Engineer: The target is acyl carrier protein from Dyadobacter: MNEQIRALLAANCGLPYHSITDDANLSKDLGLDSLDTVDLVLQLEDLFKISIPDEDYQRLQTVRQFCEYLEGKVVATA

The starting binder is an antibody Fv, numbered sequentially along each chain: VH: EVKLEESGGGLVQPGGSMKLSCAASGFTKGNIKYDWVRQSPEKGLEWVAEIKKRFNNYATNYAESVKGRFTISRDDSRSVVYLQMNNLKPEDTGIYYCTGQSPEYWGQGTTLTVSS VL: DIVLTQSPASLAVSLGQRATISCRASESVIDDRISRLNWFQQKAGQPPKFLIYAGSILQSGVPARFSGSGSGTDFSLIIHPVEEDDTAVYFCQQVKNKPYTFGGGTKLEIK

Predicted complex (target, then binder):
Amino acid sequence: MNEQIRALLAANCGLPYHSITDDANLSKDLGLDSLDTVDLVLQLEDLFKISIPDEDYQRLQTVRQFCEYLEGKVVATA
Amino acid sequence: EVKLEESGGGLVQPGGSMKLSCAASGFTKGNIKYDWVRQSPEKGLEWVAEIKKRFNNYATNYAESVKGRFTISRDDSRSVVYLQMNNLKPEDTGIYYCTGQSPEYWGQGTTLTVSS
Amino acid sequence: DIVLTQSPASLAVSLGQRATISCRASESVIDDRISRLNWFQQKAGQPPKFLIYAGSILQSGVPARFSGSGSGTDFSLIIHPVEEDDTAVYFCQQVKNKPYTFGGGTKLEIK
Repeated sequence: MNEQIRALLAANCGLPYHSITDDANLSKDLGLDSLDTVDLVLQLEDLFKISIPDEDYQRLQTVRQFCEYLEGKVVATA
Repeated sequence: EVKLEESGGGLVQPGGSMKLSCAASGFTKGNIKYDWVRQSPEKGLEWVAEIKKRFNNYATNYAESVKGRFTISRDDSRSVVYLQMNNLKPEDTGIYYCTGQSPEYWGQGTTLTVSS
Repeated sequence: DIVLTQSPASLAVSLGQRATISCRASESVIDDRISRLNWFQQKAGQPPKFLIYAGSILQSGVPARFSGSGSGTDFSLIIHPVEEDDTAVYFCQQVKNKPYTFGGGTKLEIK
């Protein structure tokens, strides 16, 4: 799960996998703007068959927050 | 802390040239795209130019009204973005904002006045 | 170019009430299932401040009394309850197609 998410982030950002650290900020460190983040979330919703409501996007600021949020969502549907 | 600070604006005659600078800090070098956006009472907010990040080979795009006259560039080692403006016209007058991760982060702006 | 038309040009709202600002696009701003529409707040003497993206998603740090609705061509920015600090000009922006374009702005005053 965490490794899949980090790999997807690396691919969408054009960055080496190891530079995707837990404390990296999606915007200022990885260069994902707000709309890139929405595009990425849609890919993840399709891949993991989950739904991420608009109000939760504010919680998705770092790699750690993103991974923890998604793990919680996937576990709840399994 | 993210910070964008523009400089280089001033008064210039029609046909003249000016170069704006934007000092950027708080971003990881090379991972950020930048834009210039200007604002005037007559035209409101107008997107002017973009320069993409290293992943996109620093590709640039321009508004049609400035194409051929303006050049956006960047120096990631100094974390600075530039806008070279040539053959300036009165309609280029306005406040010029540097934006990072457009449209998320904005500088305070620098004023360009093109008048005889 | 995609033209964004805002209405009203200005409005005055009592403290604690609801303000509604409209933005209409000359063509759909949907790309890859996302409405590519942003909202900004600009206070006097300041640069624009990013409020909302994708029509409805609040930027980090923006108070929950701001909300956005709409899709495709018709969008609204809603402020409820309105506070004194909300005196500003509000702009929409589309980022579906270059050139990226902005609405003409809506001035909000607290009476």

Where does it sit?

Analyst: The heavy chain covers the target's C13 to L15 and S27 to S34. The light chain faces the helical surface from target S34 to D46 and D54 to Q58, which mixes acidic and hydrophobic side chains. All structures and outcomes here are computed, each effect judged by a prediction model's interface score with no lab measurement.

Engineer: What does heavy E104→L do in CDR-H3?

Analyst: It gives a large predicted loss. The glutamate hydrogen-bonds to target S27 and S34, including the S34 backbone. The variant cannot be placed reliably, plausibly because a leucine side chain offers these polar groups no partner. The start remains the running best.

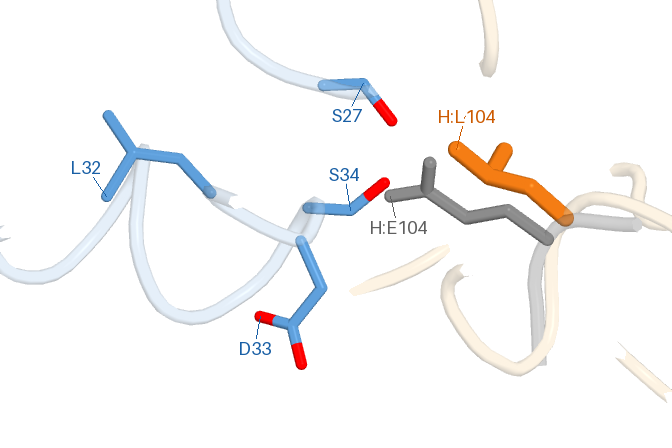
Heavy E104→L laid onto the earlier pose near target S27, D33 and S34, with the old side chain gray, the new one orange and target residues blue. The close-ups each come from a single predicted structure, whose polar contacts are dashed; a bond that most other predictions lack is treated as absent in the text.

Engineer: And light I57→M, in CDR-L2?

Analyst: Predicted affinity falls. Methionine still rests against target D54 and Y57, but packing elsewhere on target K28, S34 and L35 thins. The local contacts don't explain the loss.

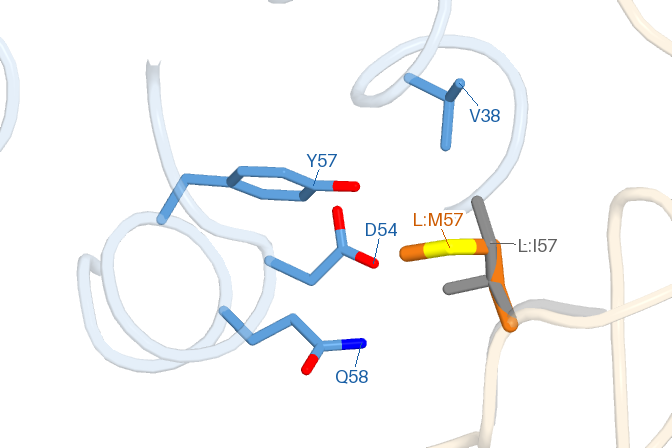
Light I57→M near target D54 and Y57, with the old binder laid onto the new pose.

Engineer: In the same loop, light S56→L/L58→G?

Analyst: The pair is inferior by the score. Leucine cannot keep the serine's hydrogen bond to target D54, while a backbone bond to target Q58 merely passes from light Q59 to light G58. The missing serine bond may be the cost, though neither replacement is isolated.

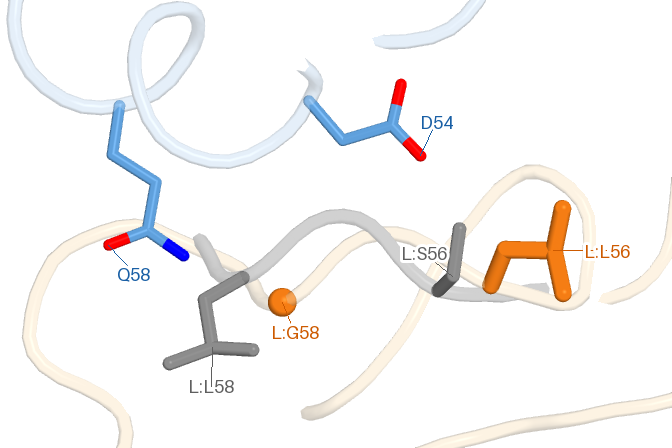
Light S56→L/L58→G beside target D54 and Q58.

Engineer: How about heavy S102→V with light Y53→N/L58→Q?

Analyst: Predicted affinity falls sharply, and no dependable pose emerges. Heavy S102 and light L58 only graze the target, whereas the framework residue light Y53 lies against target S34 and V38. Losing that ring is the likeliest cause.

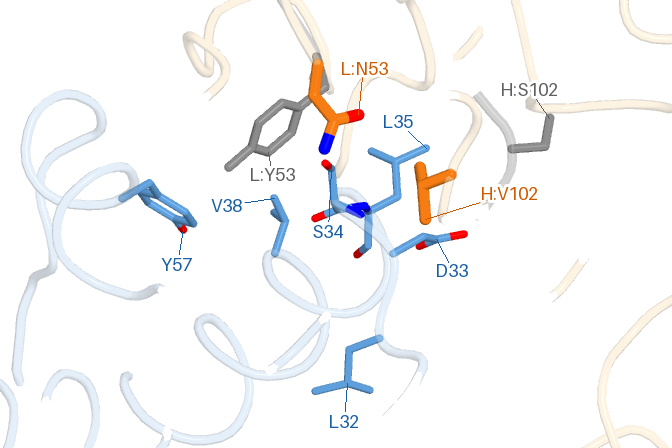
Light Y53→N and heavy S102→V on the earlier pose, near target D33, S34 and V38.

Engineer: Heavy F55→W with light R33→K/I57→L?

Analyst: This step is predicted to destabilize the complex. The CDR-H2 ring shifts from target C13 and G14 to G14 and L15. Lysine, shorter than arginine, drops the salt bridge to target D46, and leucine keeps target D54 but loses Y57. Heavy E104 also loses its bond to target S27. Any of these could contribute.

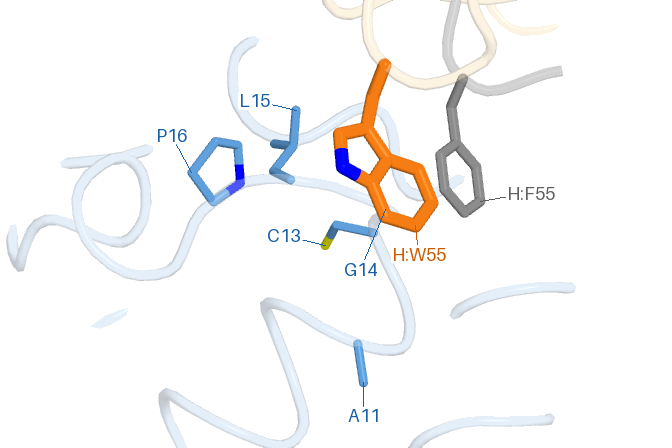
Heavy F55→W beside target C13, G14 and L15.

Engineer: What comes of light I34→N/R36→I/I57→V?

Analyst: A large predicted loss, with no trustworthy placement. In CDR-L1, light I34 covers target V38, D39 and L42, while light R36 leans on target L35 and forms a salt bridge with D39. Making the first polar and the second uncharged probably mismatches this helix, though the valine may contribute too.

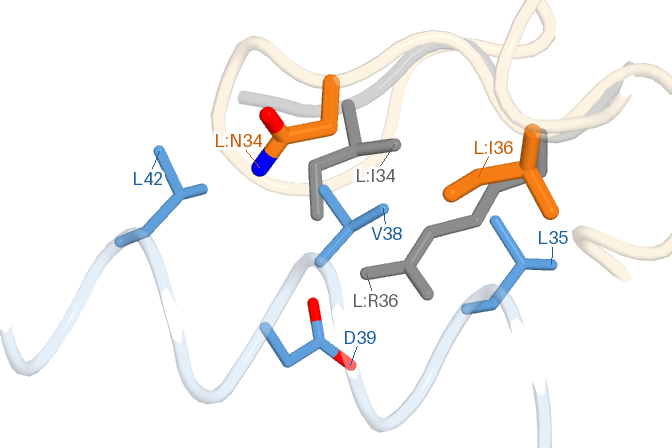
Light I34→N/R36→I on the earlier pose, with target L35, V38, D39 and L42.

Engineer: Heavy I32→V with light S56→F?

Analyst: Predicted affinity falls. The smaller valine in CDR-H1 hardly reaches target K28, and phenylalanine trades the hydrogen bond to target D54 for packing, as light I57 loses its own contact there. That acid may prefer a hydroxyl to a hydrophobic neighbor.

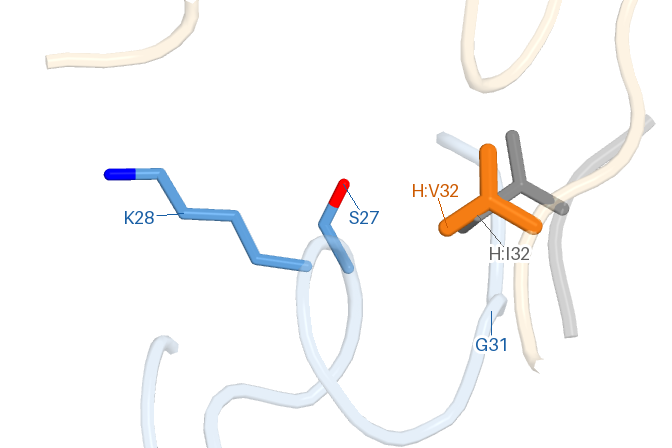
Heavy I32→V near target S27, K28 and G31.

Engineer: What about heavy T28→I with light I34→M?

Analyst: It is far inferior by the score, and its pose is uncertain. Heavy T28 hydrogen-bonds to target D29, which isoleucine's side chain cannot do. Methionine puts a longer, more flexible chain where light I34 meets target V38 and L42. Either could be responsible.

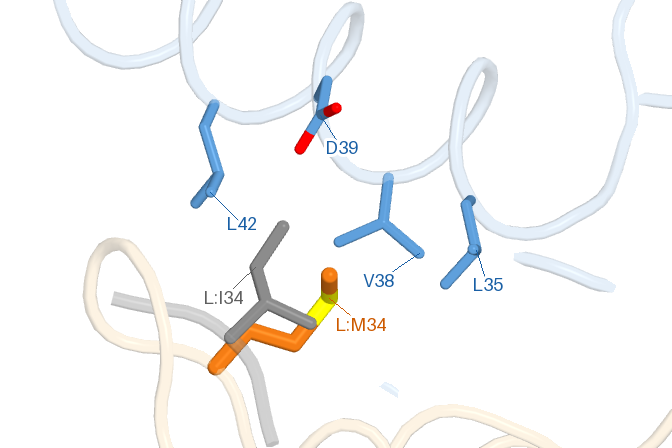
Light I34→M with target V38, D39 and L42.

Engineer: Heavy F27→S with light Y53→W/I57→E?

Analyst: These are predicted to destabilize the complex greatly, leaving no reliable geometry. Serine removes a ring from target K28, tryptophan may crowd target S34 and V38, and glutamate probably brings like charge toward target D54. The start is still the running best.

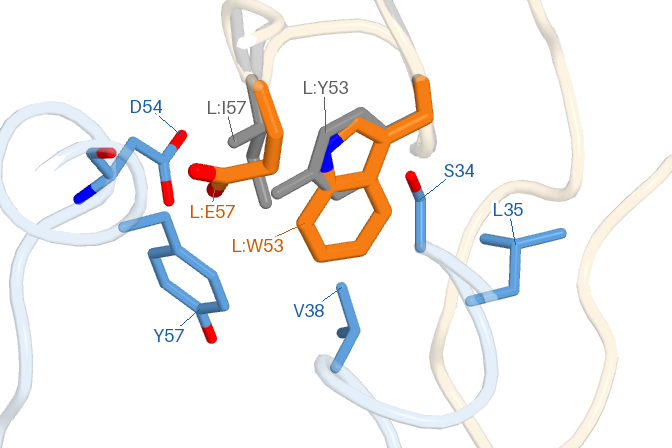
Light Y53→W/I57→E on the earlier pose, near target S34, V38, D54 and Y57.

Engineer: Heavy Q101→T with light S35→N?

Analyst: A predicted gain, and both enter the running best. Glutamine's hydrogen bonds to the backbone of target G31 and L32 give way to threonine nestling against target S27 and D33. Heavy Y105 gains a bond to target S27, although heavy E104 loses those to target S34. Light N35 only brushes target L35. A compact residue may let CDR-H3 settle better, but the credit cannot be divided.

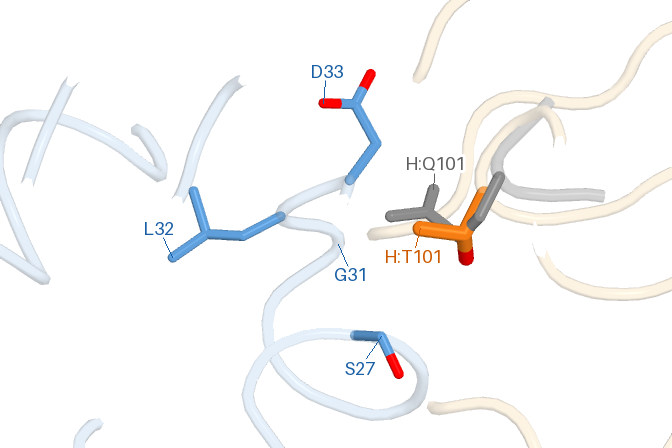
Heavy Q101→T among target S27, G31, L32 and D33.

Engineer: From there, heavy K53→I with light R36→Q?

Analyst: Predicted affinity falls steeply, and the binder has no convincing placement. Heavy K53 only skims target C13, L30 and G31 in the running best, so suspicion rests on neutral glutamine, which cannot replace the salt bridge from light R36 to target D39.

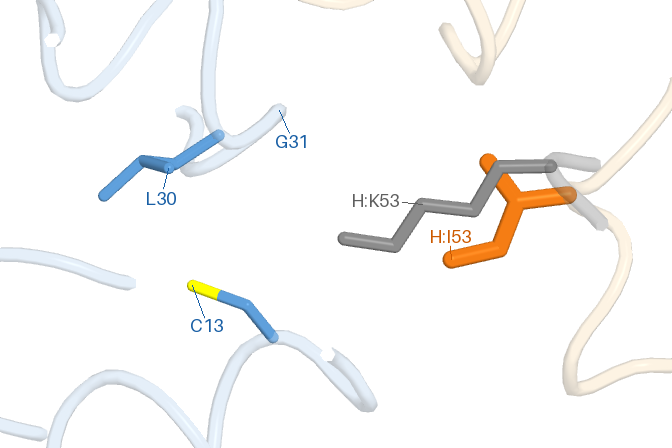
Heavy K53→I on the earlier pose, beside target C13, L30 and G31.

Engineer: Light D32→Y/Y53→R/S60→N?

Analyst: The predicted loss is large and the pose unresolved. Light D32 and S60 are marginal contacts. Replacing light Y53 would put a flexible, charged group by hydrophobic target V38, which seems the greater liability.

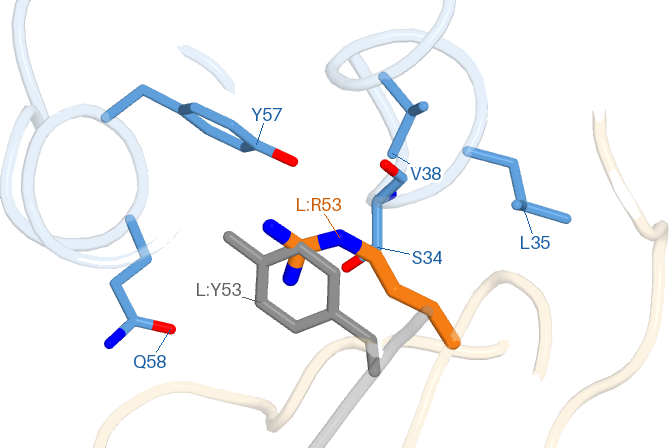
Light Y53→R near target S34, L35 and V38.

Engineer: Heavy I32→F/T101→S with light I34→V?

Analyst: The combination is inferior by the score. Phenylalanine meets target S27 and G31 instead of K28, serine keeps only faint contact with target S27, L32 and D33, and valine retains target V38 while giving up D39 and L42.

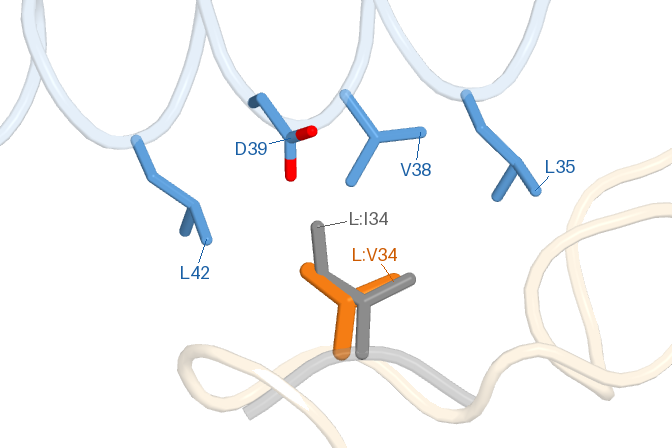
Light I34→V beside target V38, D39 and L42.

Engineer: And light I34→V alone?

Analyst: Predicted affinity rises, making this the running best. Valine again sits against target V38 only, but light R33 now lies on target L42, perhaps using the room freed. This isolates the valine as favorable and points to the heavy pair as the source of the previous step's loss.

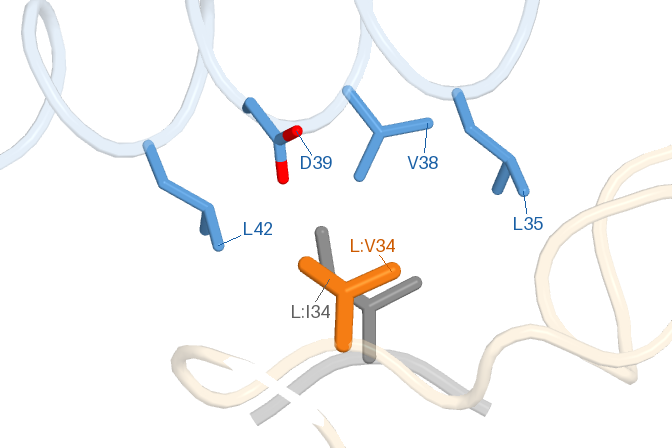
Light I34→V alone, with target L35, V38, D39 and L42.

Engineer: Heavy G26→W/T28→Q with light I57→Y?

Analyst: That brings a large predicted loss. Tryptophan reaches target K28, but heavy V2, F27 and I32 all lose it. Glutamine keeps the backbone bond to target K28 without the hydrogen bond to D29, and tyrosine exchanges target Y57 for V38. New contacts with target G31, D33 and S34 apparently do not compensate.

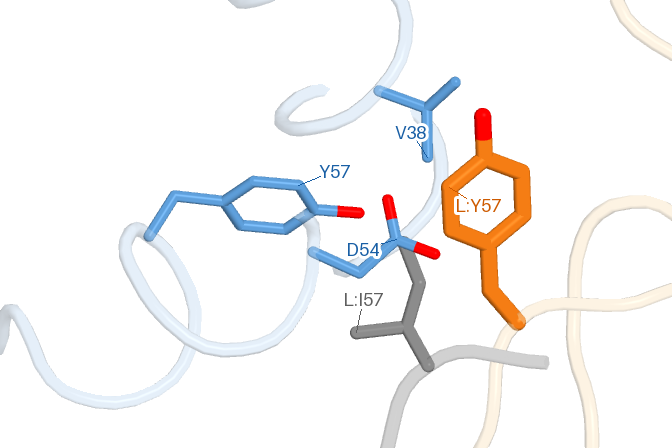
Light I57→Y among target V38, D54 and Y57.

Engineer: Light N35→V/R36→K?

Analyst: It is predicted to destabilize the complex strongly. Light position 35 stays peripheral, while lysine loses the salt bridge to target D39 and most contact with target L35. Positive charge alone seems insufficient: arginine's reach and flat guanidinium group probably matter.

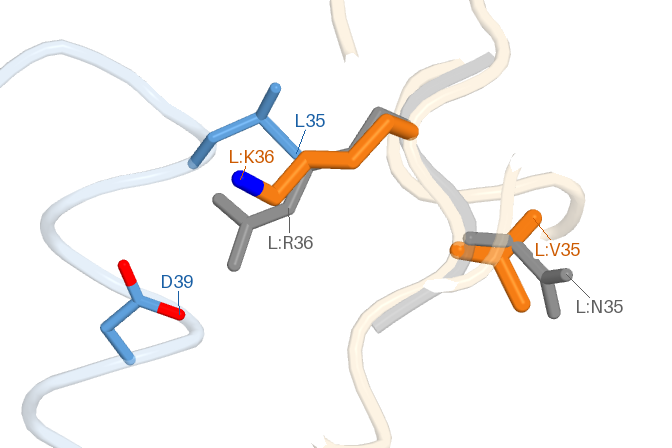
Light N35→V/R36→K beside target L35 and D39.

Engineer: Heavy F55→N/S102→G with light Q59→K?

Analyst: This is superior by the score, and all three carry forward. Asparagine keeps the contact with target G14 and adds hydrogen bonds to the backbone of C13 and G14, which a phenyl ring cannot offer. Lysine bonds to target S34, which light Q59 by now only grazes. Glycine makes no steady contact but may relax CDR-H3, as heavy T101 gains a bond to the target S27 backbone. Light S56 loses its bond to target D54. No single replacement can claim the gain.

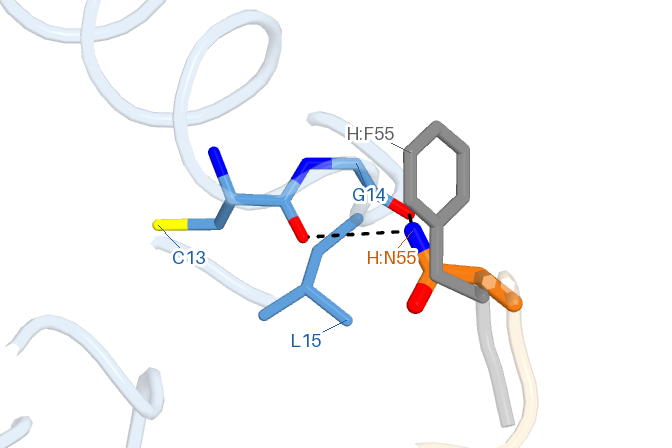
Heavy F55→N with target C13, G14 and L15.

Engineer: What does heavy T28→K do?

Analyst: Predicted affinity is essentially unchanged, so threonine stays. Lysine loses the hydrogen bond to target D29 but still lies against it and keeps the backbone pairing with target K28. The threonine hydroxyl thus looks dispensable here, and its removal is a weak explanation for the earlier losses involving this position.

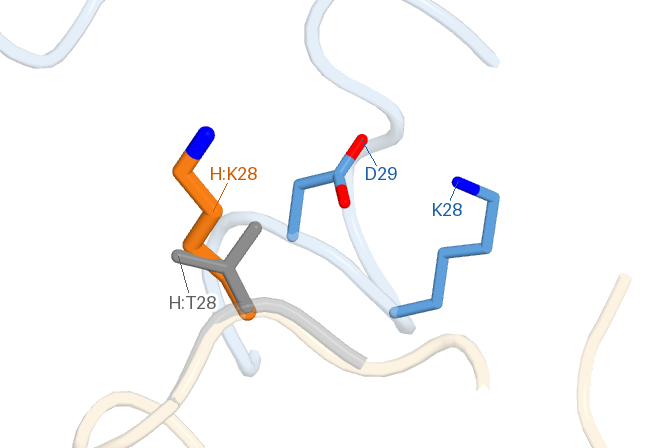
Heavy T28→K beside target K28 and D29.

Engineer: Which design is best overall?

Analyst: The one carrying heavy F55→N/Q101→T/S102→G and light I34→V/S35→N/Q59→K. It has a confidently modelled interface and a large predicted gain over the start: VH: EVKLEESGGGLVQPGGSMKLSCAASGFTKGNIKYDWVRQSPEKGLEWVAEIKKRNNNYATNYAESVKGRFTISRDDSRSVVYLQMNNLKPEDTGIYYCTGTGPEYWGQGTTLTVSS VL: DIVLTQSPASLAVSLGQRATISCRASESVIDDRVNRLNWFQQKAGQPPKFLIYAGSILKSGVPARFSGSGSGTDFSLIIHPVEEDDTAVYFCQQVKNKPYTFGGGTKLEIK

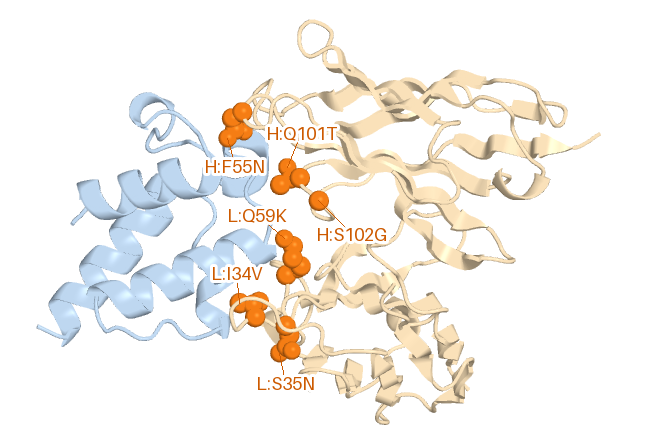
The whole final complex, target pale blue and binder pale orange, with side chains that differ from the start as orange spheres.

Engineer: So what does this target want from a binder?

Analyst: On the light chain, the predictions favor arginines at 33 and 36 for target D46 and D39, a compact valine at 34 and tyrosine at 53 over target V38, and isoleucine at 57 against target D54 and Y57. On the heavy chain, they favor V2, F27 and I32 around target K28, with backbone pairing from heavy position 28.

Polar partners complete the best model: heavy N55 for the backbone of target C13 and G14, heavy T101 and Y105 for target S27, and heavy E104 and light K59 for target S34.

The predictions disfavor leucine at heavy 104 and methionine at light 57. They also argue against replacing light R36 or Y53, or disturbing the cluster around target K28, though that evidence comes from combined replacements.